# Side chains at the interface of a minibinder and a spider protein

The target is an endonuclease/exonuclease/phosphatase domain-containing protein from Araneus ventricosus.

Target sequence: MTIKITKNSKAFTIISSYSSPYANFREILDELTDISTNINGEEYLIGGDFNAHSQRWGYRDEDSRGKQLQEFIAEKHIFLLNSSDSPPTFEHNNKQGWPDITMVSNHSLAAICEWDVL

Starting minibinder: MSVEELLRELGLRQVRVRIVKNVEDLEDPEVIRRKLPEAKRGFIVRFEDSKGNILAILVPYPKRR

Here is the predicted structure of the unmutated complex.
Amino acid sequence: MTIKITKNSKAFTIISSYSSPYANFREILDELTDISTNINGEEYLIGGDFNAHSQRWGYRDEDSRGKQLQEFIAEKHIFLLNSSDSPPTFEHNNKQGWPDITMVSNHSLAAICEWDVL
Amino acid sequence: MSVEELLRELGLRQVRVRIVKNVEDLEDPEVIRRKLPEAKRGFIVRFEDSKGNILAILVPYPKRR
């Protein structure tokens, strides 16, 4: 899902994504690549529930999805907004996690963004 | 061109992203809502202009991916 904010030929795109723990995660990352390619040169923000583990966004471990997402971030030169010490972003049935990831397309956008858990 | 310039042209100057653990618990009256068909999770993108006015959008996660 995308929301595009435009004025005077300038644009900012908000991308919302979800990957269930049973989905093929590489397909989700390929879809994000397609979206970012189609908006070529425009700035964007990706907010997603990726069911991925990494110490970079709060988990104590790293799983295959977390490794793939970190490789995607590095390859696309994307910037993670999550804090590694944030409180859990998800709580349900006595389970807690950090499946919610926020990324932005470039450093200058990251510098004007604040991130927290409500 | 930068998002900072775009925000300035829209009269906006700050972006805040807020992870929402439970959409039902939102109390902020400034959040622009659409009826969320059964979506319980998402995030808020919040903009503030130079006069302190707030524009906030609740962005739901898609149901199936």

Every structure and every effect on binding described here is a computed prediction, not a measurement.

## V15I

Binder V15, in the first strand, lies against target C113 and pairs its backbone with target E114. Isoleucine here is predicted to be tolerated, with no real change. It keeps those contacts, reaches target F12 and adds backbone pairing with I112, probably because both β-branched residues suit a strand. Only an improvement replaces the parent sequence, so the starting design stays.

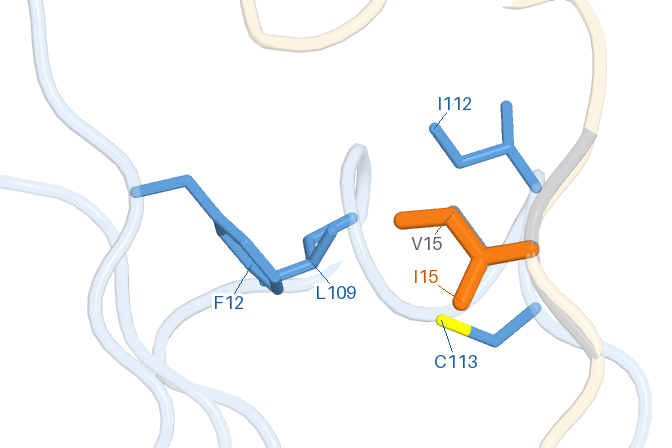
V15I beside target F12, L109, I112 and C113, with the old side chain gray, the new one orange and target residues blue. These views use one predicted model apiece and draw its polar contacts as dashes; the text follows the consensus of the predictions, so the two can differ.

## L10K and F43S

Binder L10, in the first helix, touches target K7, while F43 in the second strand covers target I14, S16, L45 and G47. The pair is predicted to be severely damaging, and no reliable pose emerges. Serine would leave a largely nonpolar patch uncovered and lysine would bring like charges together, so either could be responsible.

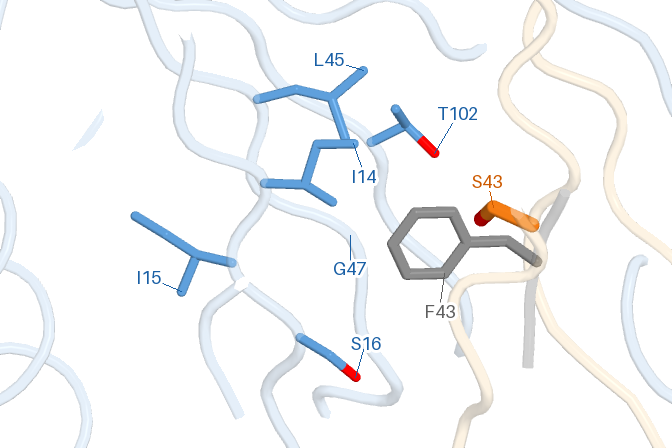
F43S with target I14, S16, L45 and G47.

## L6R

In the first helix, binder L6 rests on target K7, K10, A11 and F12. Arginine is predicted to be advantageous, and this variant becomes the parent sequence. R6 forms a salt bridge with target E43 and a hydrogen bond to the G41 backbone. Binder V3 leaves target F12 and E43 for N106 and S108, and binder E4 hydrogen-bonds to S108. The long, positive side chain seems to reseat the helix.

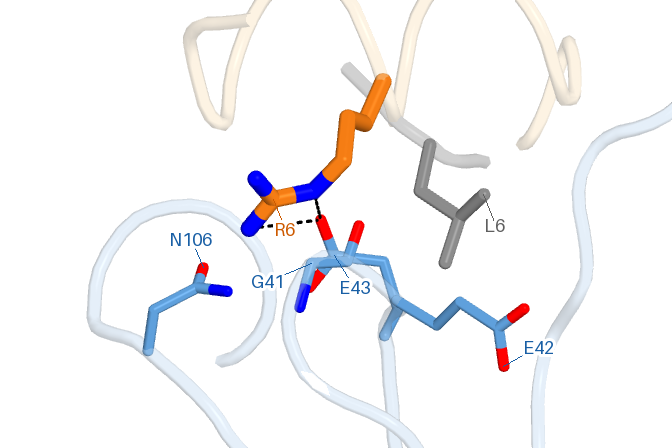
L6R near target G41, E42, E43 and N106, with the old binder overlaid on the new pose.

## L55F and P60E

Both positions lie in the binder's third strand: L55 touches target I5, and P60 sits against target M1 with a backbone hydrogen bond to S16. The prediction is heavy damage. F55 only grazes I5, and E60 keeps the hydrogen bond but loses M1. Poorer nonpolar fit at either site could explain it.

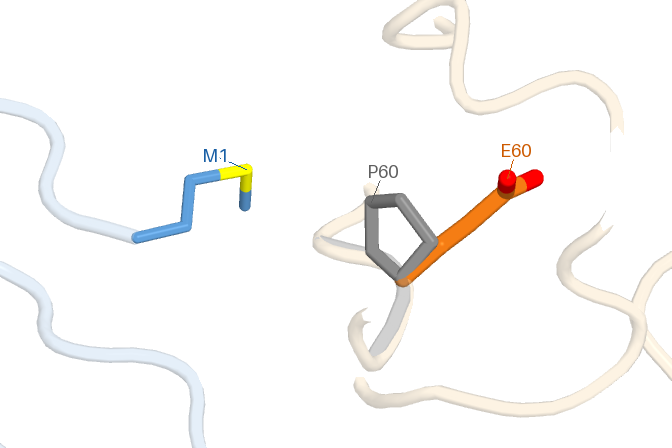
P60E beside target M1.

## K21L and P60Y

Binder K21, in the loop after the first strand, touches target T89 and forms a salt bridge with E91; binder P60 meets target M1 and S16. This variant is also predicted to be very damaging. The binder shifts, L21 finds no lasting partner, and Y60 merely brushes M1 and S16. The lost charge pair and the bulky ring are both plausible causes.

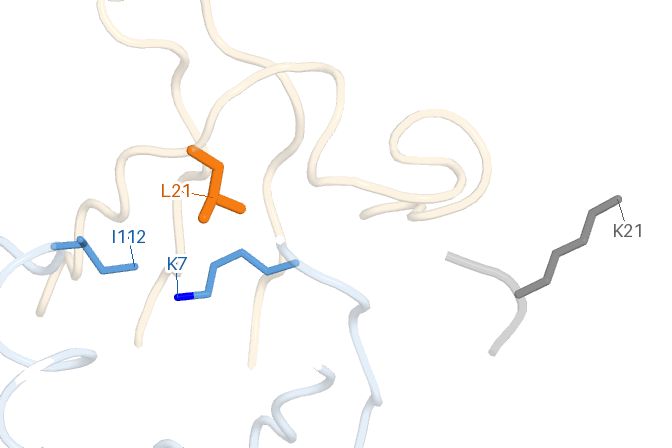
K21L with target K7 and I112, the old binder overlaid on the new pose.

## I44V

Binder I44, in the second strand, just skims target L118. Shortening it to valine is predicted to be tolerated, and the parent sequence is kept. V44 has no persistent target contact, suggesting that the original one matters little.

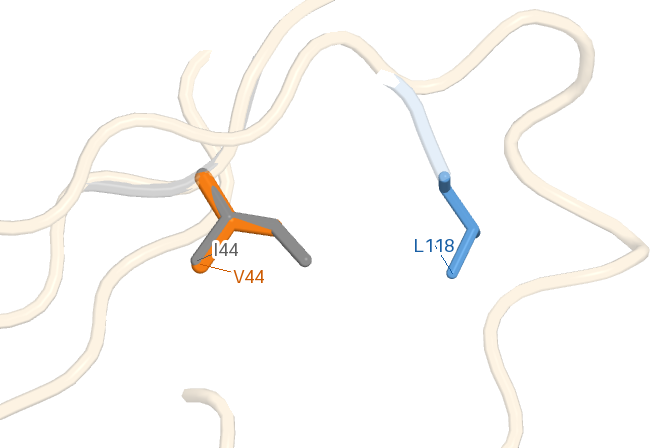
I44V near target L118.

## L12A and I44L

Binder L12, in the loop after the first helix, leans on target F12, and I44 has its marginal contact with target L118. Together the substitutions are predicted to do major damage. A12 loses F12 and only grazes target I112, L44 makes no stable contact, and binder V3 and E4 release target S108. The lost nonpolar bulk at position 12 is the likelier cause, though leucine at 44 could disturb the binder's own fold.

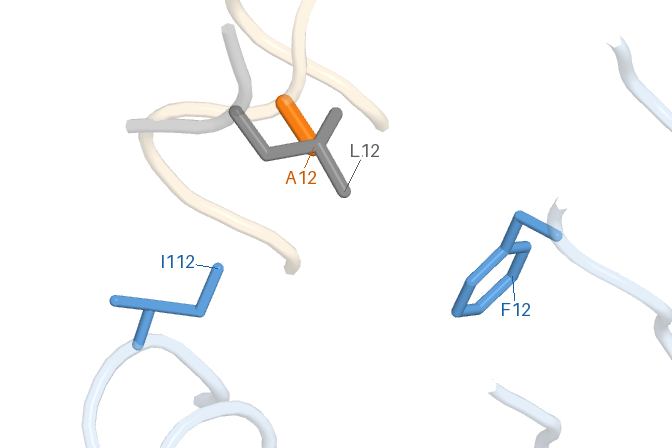
L12A with target F12 and I112.

## V15I and L55S

Binder V15 touches target C113 and pairs with the I112 and E114 backbone, while L55 contacts target I5. The combination is predicted to be damaging. I15 adds packing on target F12 and I112, but S55 leaves I5, and binder L12, R34 and L36 lose contacts too. Since V15I alone is tolerated in the starting design, suspicion falls on the small, polar serine.

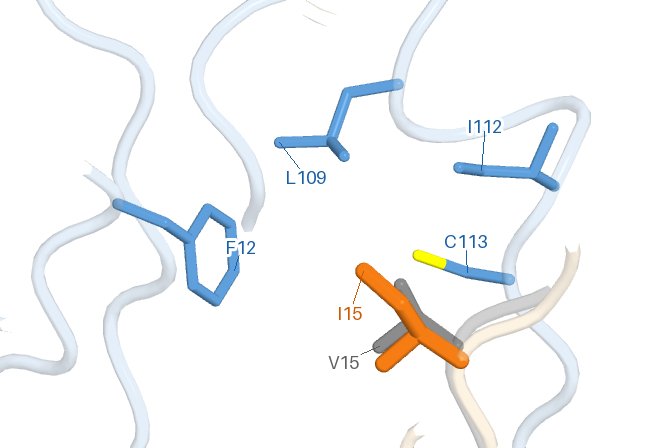
V15I among target F12, L109, I112 and C113.

## R6L and Q14M

Binder R6 holds target G41 and E43, and Q14, in the first strand, hydrogen-bonds to target E114. A damaging effect is predicted. L6 returns to target K10 and A11, the helix gives up N106 and S108, and M14 touches E114 without a hydrogen bond. The helix slipping back may explain the loss, but the substitutions cannot be separated.

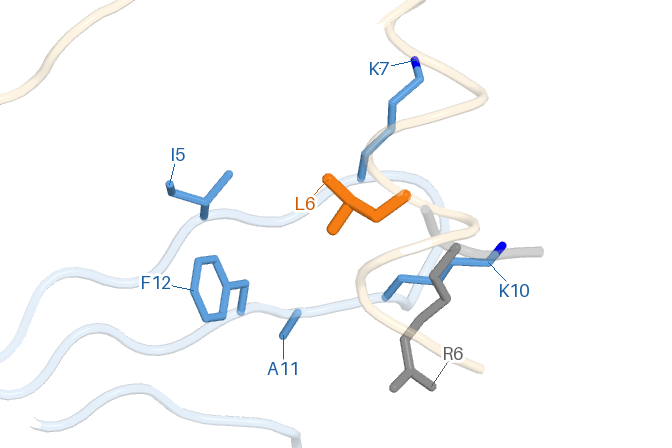
R6L with target K7, K10, A11 and F12, the old binder overlaid on the new pose.

## R6L and R34P

Here the same reversal of binder R6, the partner of target G41 and E43, accompanies proline at R34, a binder loop residue touching target I3. The pair is predicted to be tolerated, without displacing the parent sequence. P34 leaves I3, and L6 lies against target K10 and E43 while the helix retains N106 and S108. Arginine may therefore favor this helix placement without being essential to it.

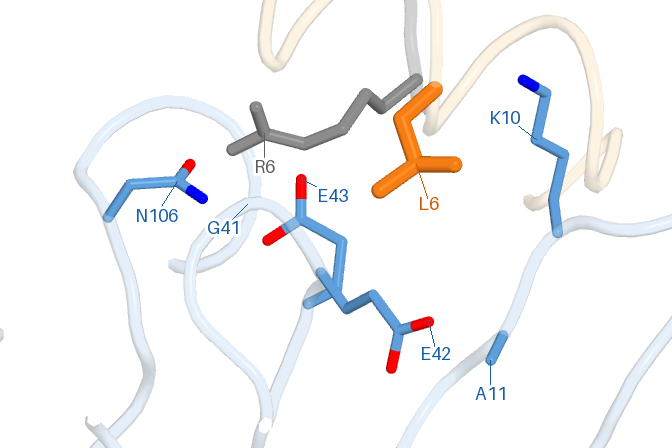
R6L near target K10, A11, G41, E43 and N106.

## R6T and I19W

Binder R6 engages target G41 and E43. I19, in the first strand, nestles among target T89, D100, W115 and V117 and pairs its backbone with D116 and L118. The variant is predicted to be strongly damaging. T6 touches E43 but cannot form a salt bridge; W19 keeps the backbone pairing but loses W115 and V117. Tryptophan is probably too large for this site, though threonine may contribute.

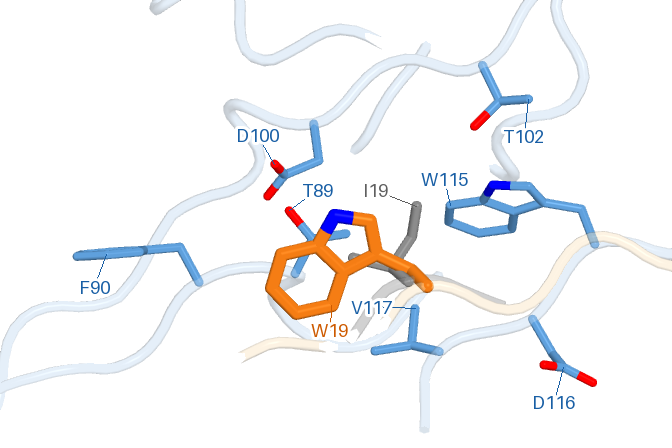
I19W among target T89, D100, W115 and V117.

## I19L and K21V

Binder I19 fills the site bordered by target T89, D100, W115 and V117, and nearby K21 pairs with target E91. Severe damage is predicted. L19 keeps only T89 and D100, losing even the backbone pairing, and V21 has no steady partner. Leucine matches isoleucine in size, so branching may matter, but the missing salt bridge could equally be responsible.

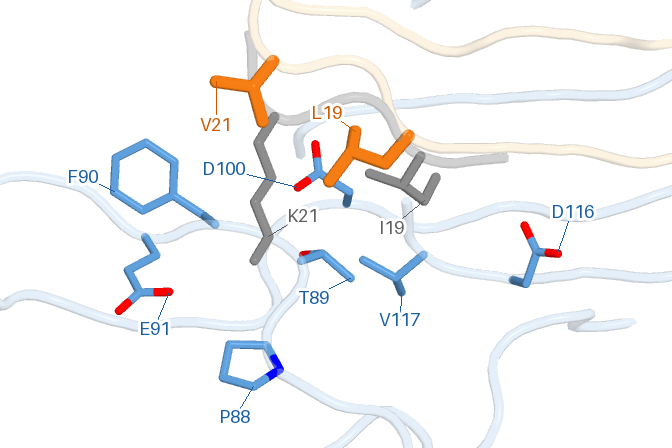
I19L and K21V with target T89, E91, D100, D116 and V117.

## V45A and I57L

Binder V45, in the second strand, touches target I14, and I57, in the third, touches target I5. These substitutions are predicted to be tolerated, and the parent sequence stands. A45 scarcely reaches I14, while L57 maintains the I5 contact. Neighboring binder residues such as F43 and V59 probably cover I14 well enough.

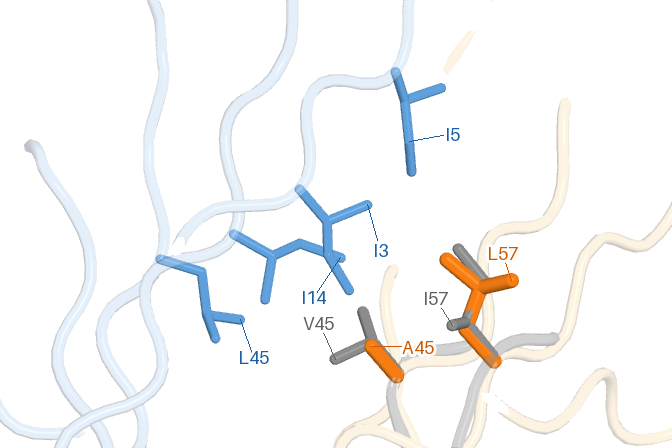
V45A and I57L beside target I3, I5, I14 and L45.

## R16V

In the first strand, binder R16 lies along target E114 and forms a salt bridge with D116. Valine is predicted to be tolerated, bringing no gain to carry forward. V16 hardly touches E114 and the salt bridge is gone. That charge pair appears dispensable, perhaps because binder R18 also pairs with D116.

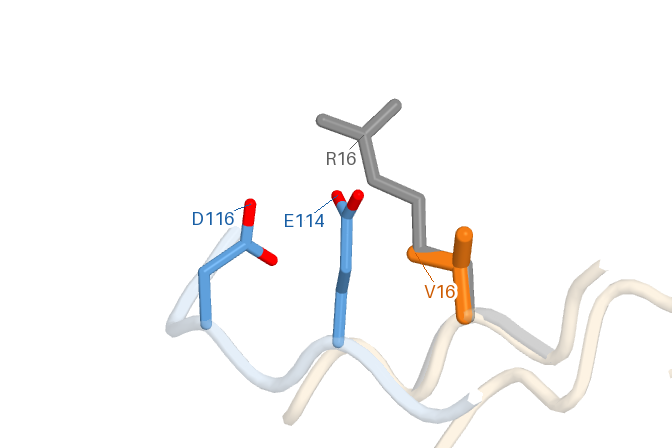
R16V near target E114 and D116.

## P60V

Binder P60, the partner of target M1 and S16, now changes alone. Valine is predicted to be highly damaging, leaving no dependable pose. With no new contacts to inspect, the reason is uncertain, but proline's ring may fix the backbone shape at this point in the strand. That would also fit the glutamate and tyrosine variants.

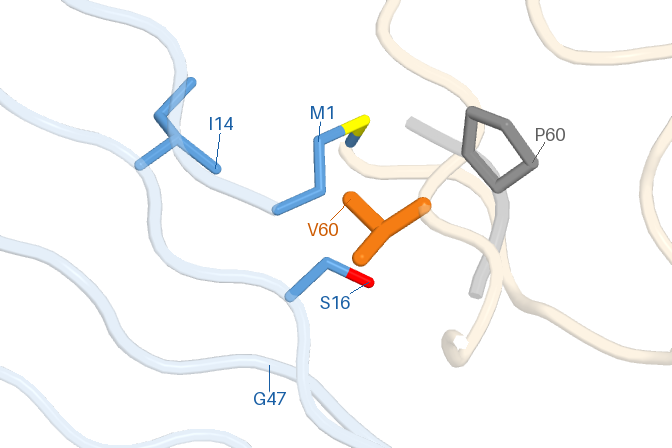
P60V with target M1, I14, S16 and G47.

## I19G

Glycine removes the binder I19 side chain from among target T89, D100, W115 and V117. The predicted damage is large. G19 keeps no stable contact, even through its backbone, and distant helix contacts with target G41, N106 and S108 disappear. Isoleucine likely anchors the binder both by filling the site and by favoring an extended strand.

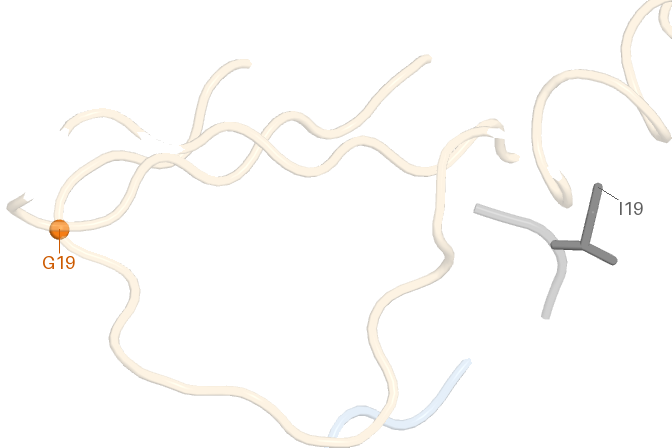
I19G with the old binder overlaid on the new pose and no target residue close enough to draw.

## R34A

Binder R34 reaches from its loop to target I3. Alanine is predicted to be tolerated, so the parent sequence is unchanged. A34 makes only glancing contact with I3, which, like the proline variant, suggests a peripheral position.

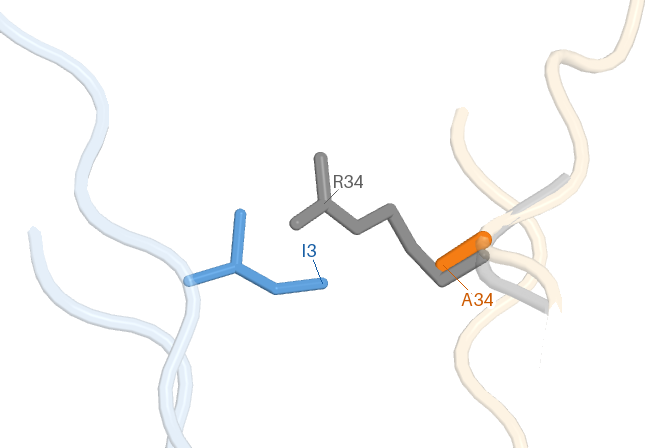
R34A beside target I3.

## E9H and D49I

Binder E9, in the first helix, forms a salt bridge with target K10 and a backbone hydrogen bond to N8; D49, in the binder's second strand, pairs with target K7. Replacing both is predicted to be severely damaging, and no credible pose results. Removing negative charge opposite these lysines is a plausible cause, although each salt bridge is absent from some other well-performing variant.

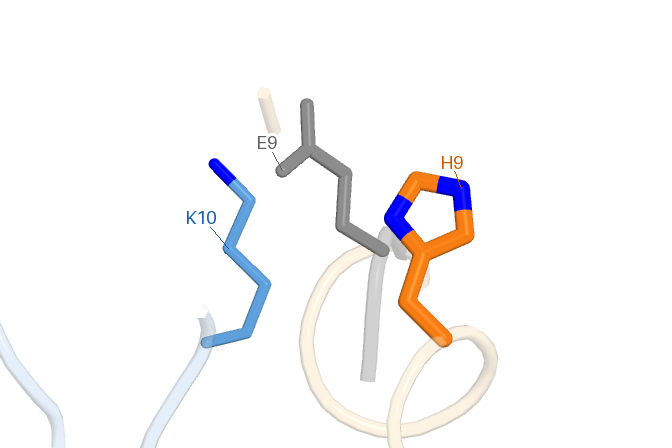
E9H beside target K10.

## L12I and Q14R

Binder L12 rests on target F12, and Q14 hydrogen-bonds to target E114. This pair is predicted to be advantageous and is carried forward. I12 stays on F12, whereas R14 only brushes target I112 and forms no salt bridge with E114. In the binder helix, V3 regains target E43 and L10 reaches T6. A small repacking may help, but the contacts do not clearly explain the gain or assign it to either substitution.

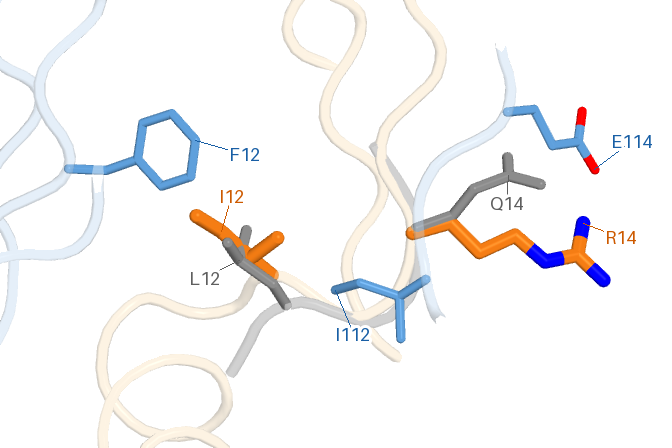
L12I and Q14R with target F12, I112 and E114.

## The final design and what the target favors

The best design carries L6R, L12I and Q14R. It is predicted to be far better than the start, with a confidently modelled interface.

Final minibinder: MSVEERLRELGIRRVRVRIVKNVEDLEDPEVIRRKLPEAKRGFIVRFEDSKGNILAILVPYPKRR

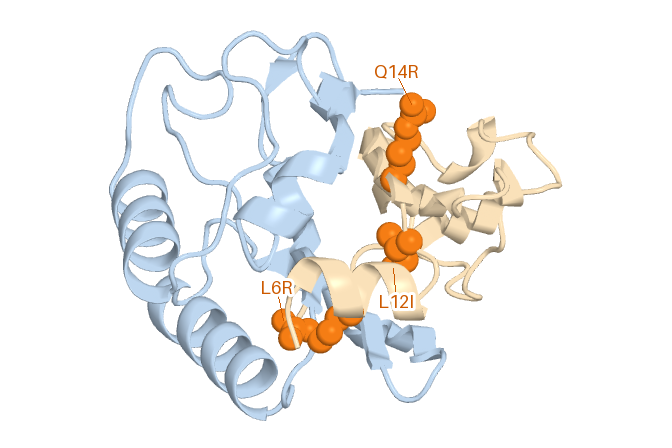
The final complex, with the target pale blue, the binder pale orange and side chains that differ from the start as orange spheres.

The predictions favor a binder whose first strand pairs with the target backbone from I112 to L118, anchored by isoleucine at binder position 19. They also favor proline at binder position 60, beside target M1 and S16. These two have the clearest support, since single substitutions at each are predicted to be very damaging.

In the binder's first helix, arginine at position 6 is favored opposite target G41 and E43. Evidence from paired substitutions, and therefore less certain, supports a sizable aliphatic residue at 12 against target F12, phenylalanine at 43 over target I14 and L45, and leucine at 55 near target I5. It likewise supports keeping binder K21 opposite target E91, and binder E9 and D49 near the target lysines. Arginine at 14 belongs to the best design, but its own contribution is unknown.

Binder positions 15, 16, 34, 44, 45 and 57 accept the modest changes that are tolerated above. The predictions argue against replacing P60, changing the size or shape of I19, or putting small or polar side chains over the target's nonpolar patches.